# Stepwise changes to a nanobody against an Entomospira PRD domain-containing protein

Target, a PRD domain-containing protein from Entomospira (possibly a single domain of it): MDRFNVLRSGGVIDRDTYEQLIRILDKLEIHRDLPISDENGSGLMVYLGLMLMRFKRNEVSAPMASELFEEFKVHKSYYSIALEVIEEIEAMIDLHIPESERQYLVANIFTILDPDGKK

Starting binder, a 125-residue nanobody (VHH): QVQLQESGGGLVQAGGSLRLSCAASGRTSSIIAMGWFRQAPGKEREFVAAIKWIGGSTKYVDSVKGRFTISRDNSKNTVYLEMNSLKPEDTAVYYCGALAAFVPDWDHEEYYDYWGQGTQVTVSS

The site is largely helical, and the starting binder meets it through CDR3. Binder Ala101 lies on target Gly43, while binder Phe102 packs against target Phe72, Ala107 and Asn108 and forms a backbone hydrogen bond to Asn108. Binder Pro104 rests on target Ser61 and Tyr104, and binder Tyr111 on target Leu50. Target Arg3 makes a salt bridge with binder Asp113 and a backbone hydrogen bond with binder Glu110, which also touches target Val12.

All structures and binding effects are computed, not measured. Each step alters the parent, the best design at that point. Numbering is sequential along each chain and follows no antibody scheme.

## 1. A101H and F102I

The A101H/F102I variant is predicted to lose affinity for the target. It has no reliable pose to compare with the parent's contacts. Histidine may crowd target Gly43, or isoleucine may fit poorly where a flat ring lay against target Phe72; the two effects cannot be separated. Neither change is kept.

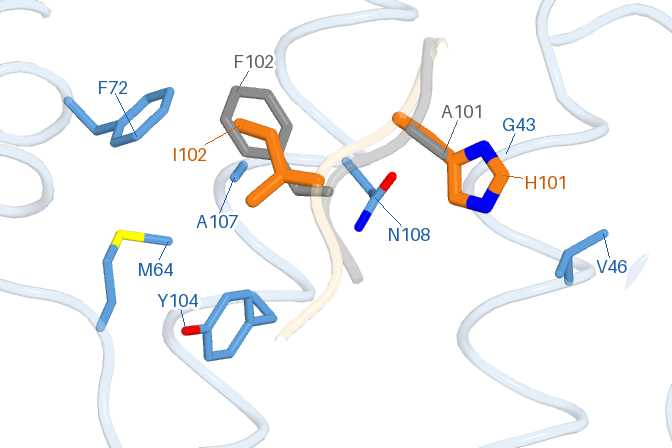
F102I and A101H near target Gly43, Phe72, Ala107 and Asn108, with old side chains in gray, new ones in orange and target residues in blue. Here and below, any dashes link polar atoms that lie close in one sampled model; a bond that most other predictions lack is treated as absent in the text.

## 2. Y111W

If Y111W is made, binding is expected to be poorer. Binder Tyr111 packs on target Leu50, whereas the tryptophan variant cannot be placed with confidence. Aromatic character alone seems insufficient here, perhaps because the larger indole does not fit. Tyrosine stays.

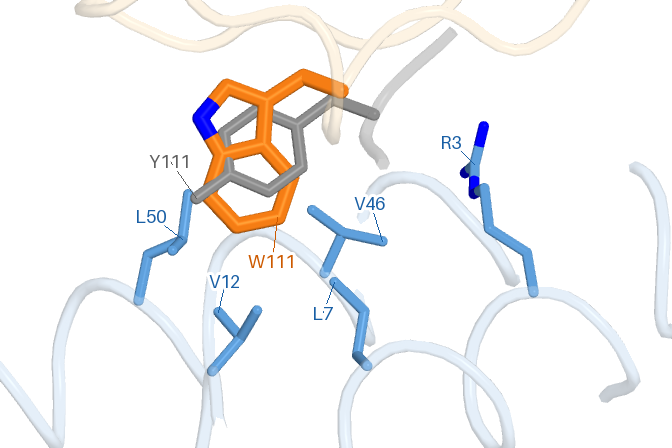
Y111W beside target Arg3, Val46 and Leu50.

## 3. F102Y

The F102Y variant's predicted grip on the target is tighter than before. Binder Tyr102 keeps the packing on target Phe72, Ala107 and Asn108 and the backbone hydrogen bond, and now also reaches target Leu68 and Thr111. The hydroxyl probably extends a well-seated ring to fill more of the site. This variant becomes the parent.

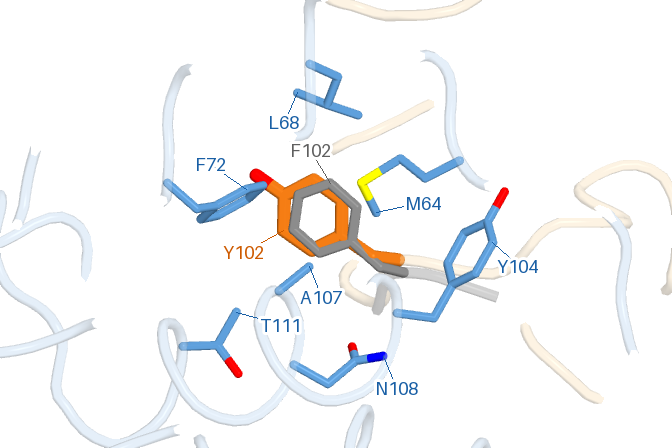
F102Y among target Leu68, Phe72, Ala107, Asn108 and Thr111.

## 4. Y111D

With Y111D, the modelled binder appears to bind far less tightly. In this parent, Tyr111 packs on target Leu50 and makes a backbone hydrogen bond to target Arg3; the variant yields no dependable pose. A short, charged side chain is presumably a poor cover for leucine, even with an arginine nearby. The change is dropped.

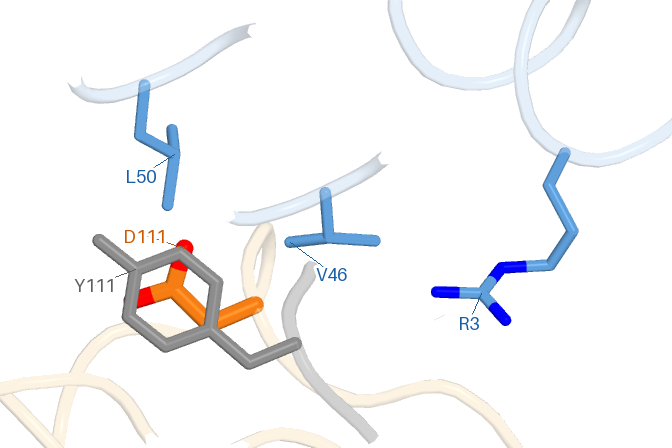
Y111D with target Arg3, Val46 and Leu50.

## 5. R27Y and Y102N

Consider R27Y together with Y102N. The pair is predicted to hurt binding severely, and no clear binding mode remains. Binder Arg27, in CDR1, only grazes target Lys119 in the parent, while Tyr102 is extensively packed. Loss of that ring is the likelier cause, although neither change is isolated. Both are discarded.

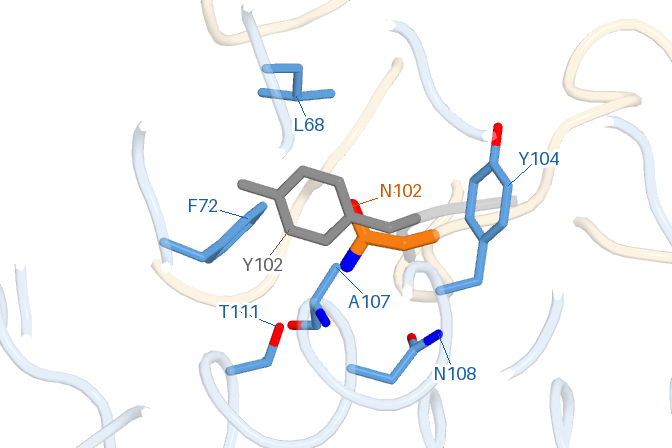
Y102N facing target Leu68, Phe72, Asn108 and Thr111.

## 6. A100V, Y102F and D113N

The combination of A100V, Y102F and D113N is likely a wash for predicted affinity. Binder Phe102 gives up target Leu68 and Thr111, and binder Asn113 loses the salt bridge to target Arg3 and a hydrogen bond to target Ser42. Meanwhile, binder Val100 brushes target Ser42 and Gly43, and binder Arg27 settles on target Glu39. These gains may offset the losses, but the contacts do not clearly explain the tie. The parent is retained.

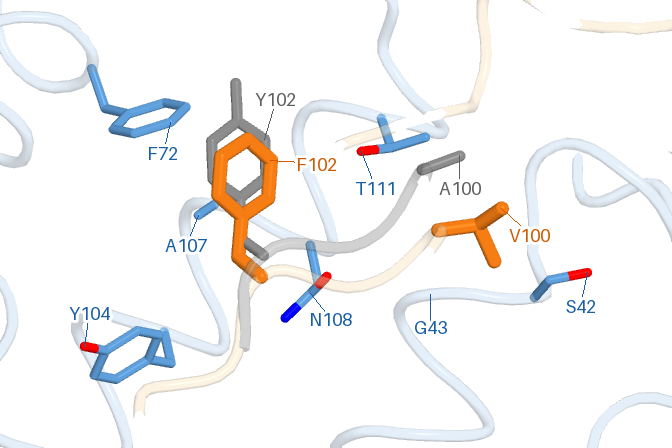
Y102F and A100V near target Ser42, Gly43, Phe72 and Asn108.

## 7. Y111R

The Y111R variant is expected to lose affinity. Binder Arg111 still packs on target Leu50, but the backbone hydrogen bond to target Arg3 disappears. A flexible, positive side chain may sit less well than a ring between a leucine and another arginine. Tyrosine again stays.

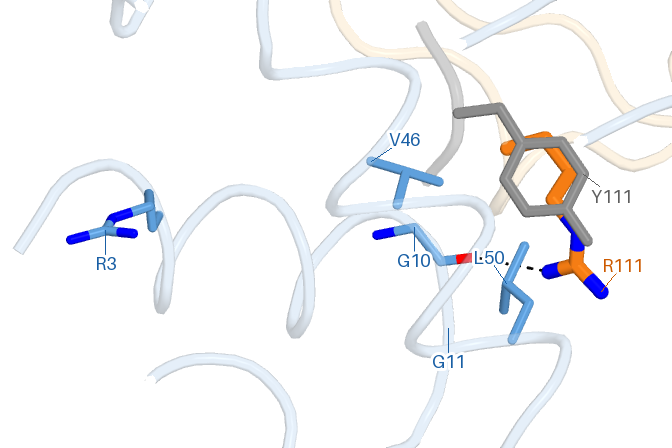
Y111R next to target Arg3, Val46 and Leu50.

## 8. A100N, A101V and P104G

If A100N, A101V and P104G are made, binding is predicted to be better. Binder Val101 takes over the packing on target Gly43, and the unchanged binder Val103 gains target Tyr47. Binder Asn100 has no stable contact, and Gly104 only skims target Tyr104, on which proline packed. Valine may fill the space over glycine better, or the loop may reseat; no single change can be credited. All three are carried forward.

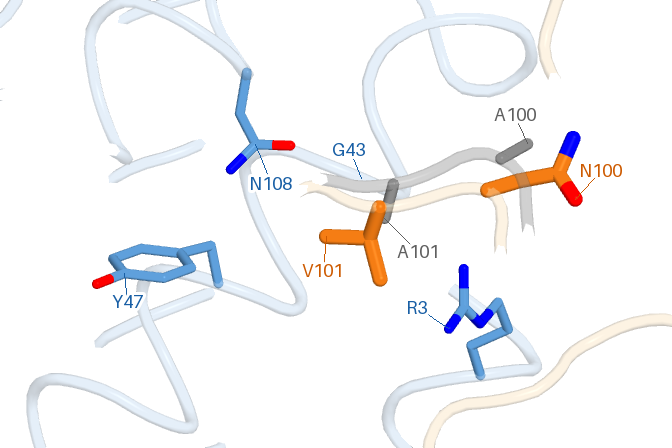
A101V and A100N near target Gly43, Tyr47 and Asn108.

## 9. S57T

The S57T variant's computed grip is no tighter or looser than before. Neither serine nor threonine at this CDR2 position holds a contact with the target, which fits the neutral result. Binder Tyr111 regains its backbone hydrogen bond to target Arg3 without evident benefit. The parent keeps serine.

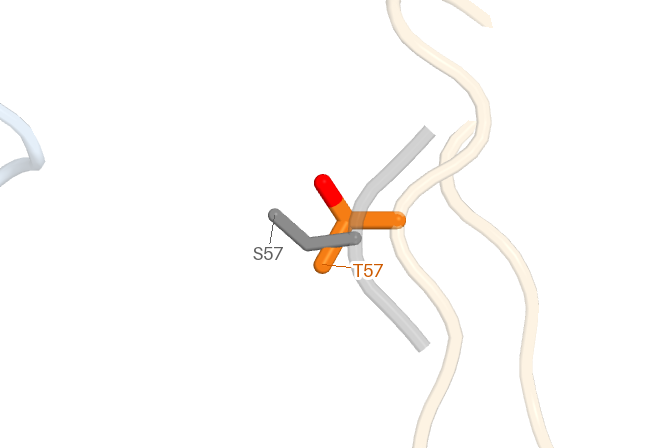
S57T, with no target residue close enough to be drawn.

## 10. G104N and Y111W

With G104N and Y111W, the modelled binder appears to bind much less tightly. No trustworthy pose replaces the parent's, in which binder Gly104 lies near target Ser61 and Tyr104 and binder Tyr111 covers target Leu50. Y111W was unfavorable alone in step 2 and probably contributes; the role of asparagine is unresolved. Neither is kept.

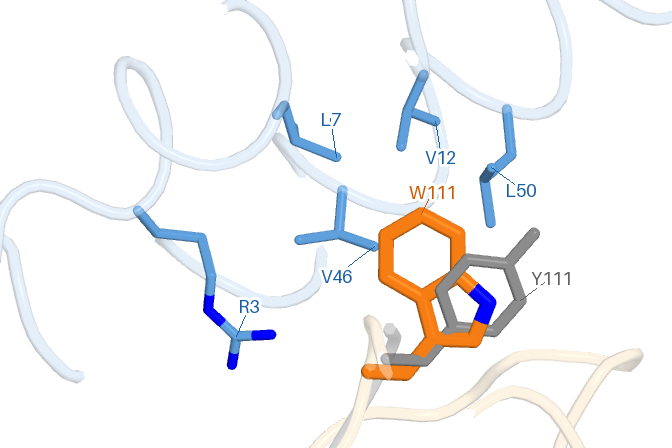
Y111W in the neighborhood of target Arg3, Leu7 and Leu50.

## 11. I31T, K52F, I54L and G104P

Consider I31T, K52F, I54L and G104P as a set. They are predicted to help binding. The pose shifts and CDR2 engages: binder Phe52 packs on target Leu68, and binder Leu54 on target Leu68, Glu71 and Phe72, where the old residues had no lasting contact. The restored binder Pro104 packs on target Tyr104, while Thr31 stays uninvolved.

Binder Val101 gains target Val46, although binder Val103 and Glu110 lose target Tyr47 and Val12, respectively. Covering the nonpolar Leu68/Phe72 patch plausibly outweighs these losses, but individual contributions are unknown. The set is adopted.

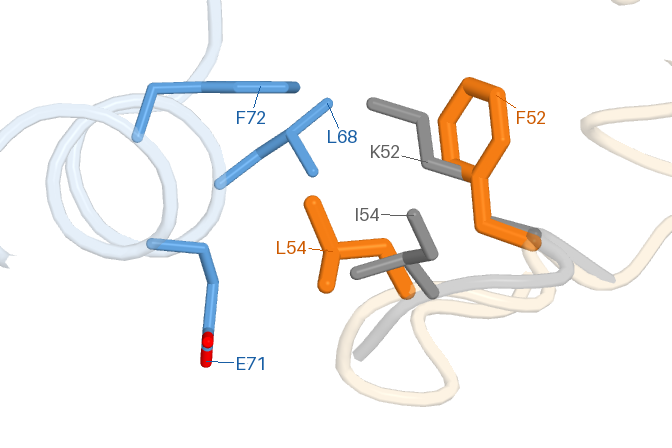
I54L and K52F against target Leu68, Glu71 and Phe72, with the old binder laid onto the new pose.

## 12. Y102F

Y102F is likely a setback for predicted affinity. The pose moves, and binder Phe102 exchanges target Phe72, Asn108 and Thr111 for Met64 and Tyr104 as packing partners, keeping Leu68, Ala107 and the backbone hydrogen bond. Binder Ile32, Phe52 and Leu54 pick up target Thr111, Phe72 and His75, respectively, and Leu54 leaves target Glu71. As in step 3, tyrosine is preferred, perhaps because its extra reach seats the ring better. It is retained.

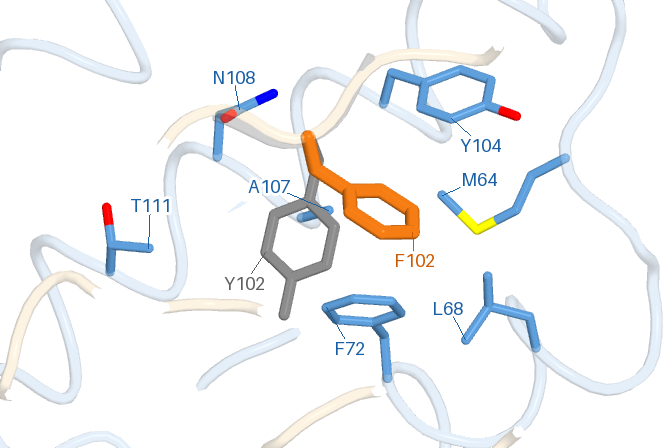
Y102F amid target Met64, Leu68, Phe72, Tyr104 and Thr111.

## 13. V103Y

The V103Y variant is predicted to lose affinity. Binder Val103 only lightly touches target Tyr47, Leu50 and Tyr104, whereas tyrosine packs on target Val46 and Leu50 and hydrogen-bonds to target Arg3. These contacts do not explain the loss, though an accompanying shift in pose suggests that the ring fits at a cost elsewhere. Valine stays.

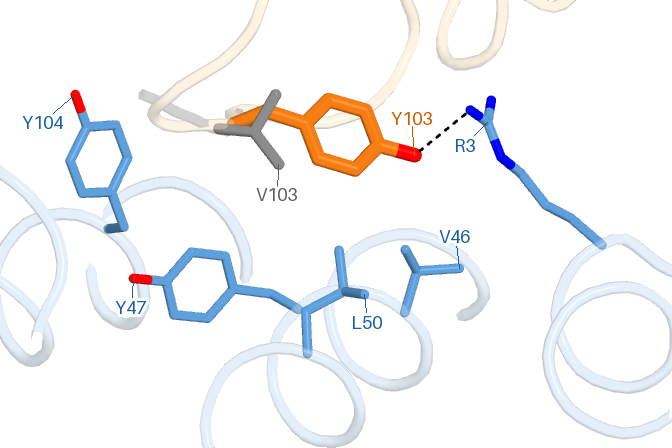
V103Y among target Arg3, Val46, Tyr47 and Leu50.

## 14. I32L, Y102F and P104L

If I32L, Y102F and P104L are made, binding is expected to be far poorer. The complex has no convincing pose. In the parent, binder Ile32 just reaches target Thr111 and binder Pro104 packs on target Tyr104. Y102F alone cost less in step 12, so one or both leucines probably add to the damage. All three changes are dropped.

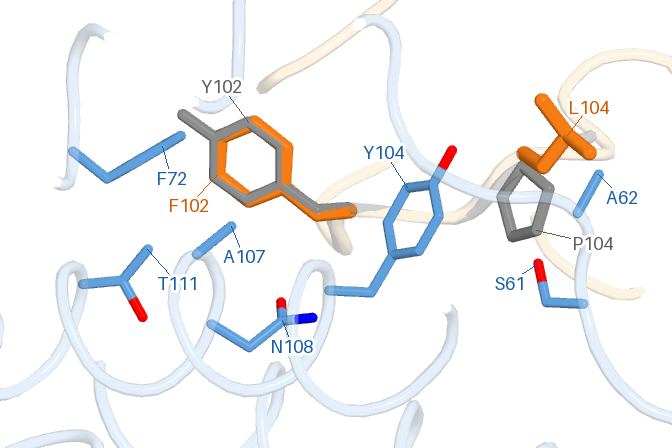
Y102F and P104L near target Ser61, Phe72, Tyr104 and Asn108.

## 15. G55A and W106L

The G55A/W106L variant's predicted grip is tighter than before. Binder Gly55 scarcely meets target Glu71, whereas Ala55 packs on target Glu67 and Leu68. Binder position 106 has no steady contact either way. Binder Val103 recovers target Tyr47, and binder Glu110 and Tyr112 gain backbone hydrogen bonds to target Arg3. The new methyl may extend the CDR2 patch, though an indirect effect of Leu106 is possible. Both changes are kept.

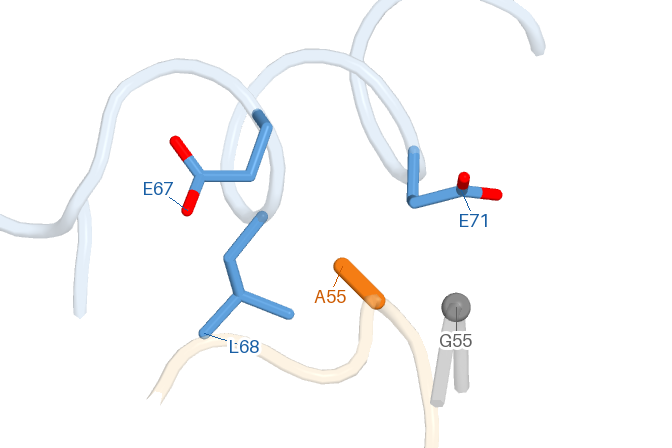
G55A beside target Glu67, Leu68 and Glu71.

## 16. S29W, F52I, V103Y and P104I

With S29W, F52I, V103Y and P104I, the modelled binder appears to bind far less tightly. Its placement becomes uncertain. The changes replace binder side chains that pack on target Leu68, Tyr47 and Tyr104, and add bulk at binder position 29, near target Lys118. Only V103Y has been tested alone, unfavorably, so the cause cannot be apportioned. The parent stands.

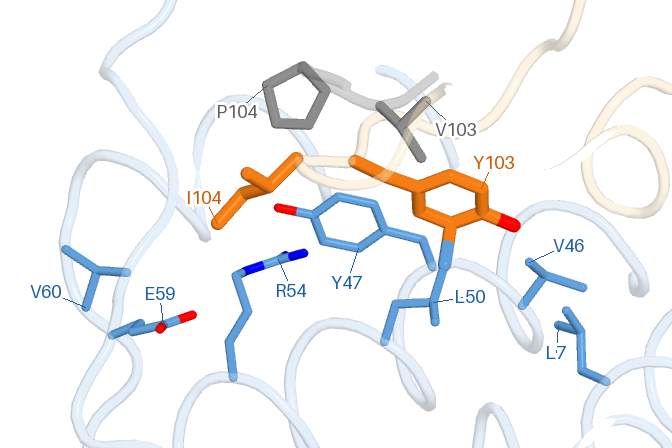
V103Y and P104I near target Val46, Tyr47, Leu50 and Arg54.

## 17. W53L and S57T

Consider W53L with S57T. The pair is predicted to help binding. Binder Ser57 now packs on target Glu67, and threonine turns this into a hydrogen bond; position 53 has no steady contact before or after. Binder Asp105 gains a salt bridge with target Arg54, while binder Tyr112 loses its bond to target Arg3. S57T was neutral in step 9, so it may matter only once CDR2 lies against the target, or W53L may act indirectly. Both are adopted.

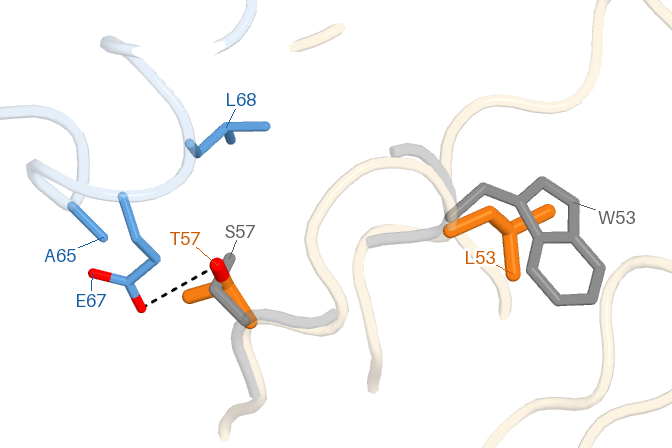
S57T and W53L near target Ala65, Glu67 and Leu68.

## 18. V101Y, Y102S, E110Q and Y111E

The combination of V101Y, Y102S, E110Q and Y111E is likely a major setback for predicted affinity. No credible pose is found. The binder loses the rings that cover target Phe72 and Leu50, gains a large one over target Gly43 and Val46, and sheds a negative charge beside target Arg3. Any of these could contribute, and none is kept.

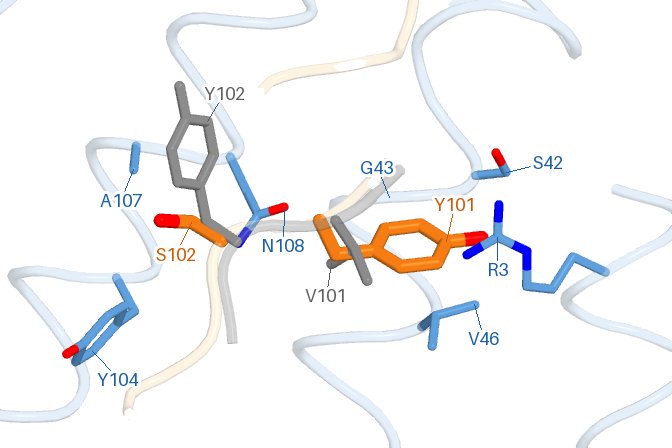
Y102S and V101Y facing target Gly43, Val46, Ala107 and Asn108.

## The resulting design

The best design comes from step 17. It has a confidently modelled interface and is predicted to bind far better than the start. It carries I31T, K52F, W53L, I54L, G55A, S57T, A100N, A101V, F102Y and W106L.

Its sequence: QVQLQESGGGLVQAGGSLRLSCAASGRTSSTIAMGWFRQAPGKEREFVAAIFLLAGTTKYVDSVKGRFTISRDNSKNTVYLEMNSLKPEDTAVYYCGALNVYVPDLDHEEYYDYWGQGTQVTVSS

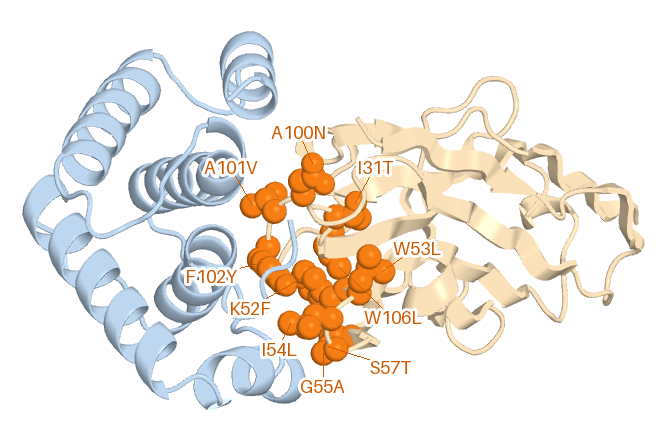
The final complex, with the target in pale blue, the binder in pale orange and side chains that differ from the start as orange spheres.

## What the target wants from a binder

The predictions favor tyrosine at binder position 102, spanning target Leu68, Phe72, Ala107, Asn108 and Thr111, with a backbone hydrogen bond to Asn108. They also favor tyrosine at binder position 111, over target Leu50, where tryptophan, aspartate and arginine each fare worse. Compact nonpolar residues suit the CDR3 positions around Tyr102: Val101 on target Gly43 and Val46, Val103 on target Tyr47, and Pro104 on target Ser61 and Tyr104, although glycine is tolerated at binder position 104.

On evidence from combined changes, the predictions also favor a nonpolar CDR2 face, with binder Phe52, Leu54 and Ala55 around target Leu68, and binder Thr57 bonding to target Glu67. Complementary charges border the modelled site, pairing binder Arg27, Asp105 and Asp113 with target Glu39, Arg54 and Arg3, respectively, though none is tested alone.

The predictions argue against removing either tyrosine and against a bulky ring at binder position 103. Large residues at binder position 101, and asparagine, leucine or isoleucine at 104, occur only in unfavorable combinations and warrant caution.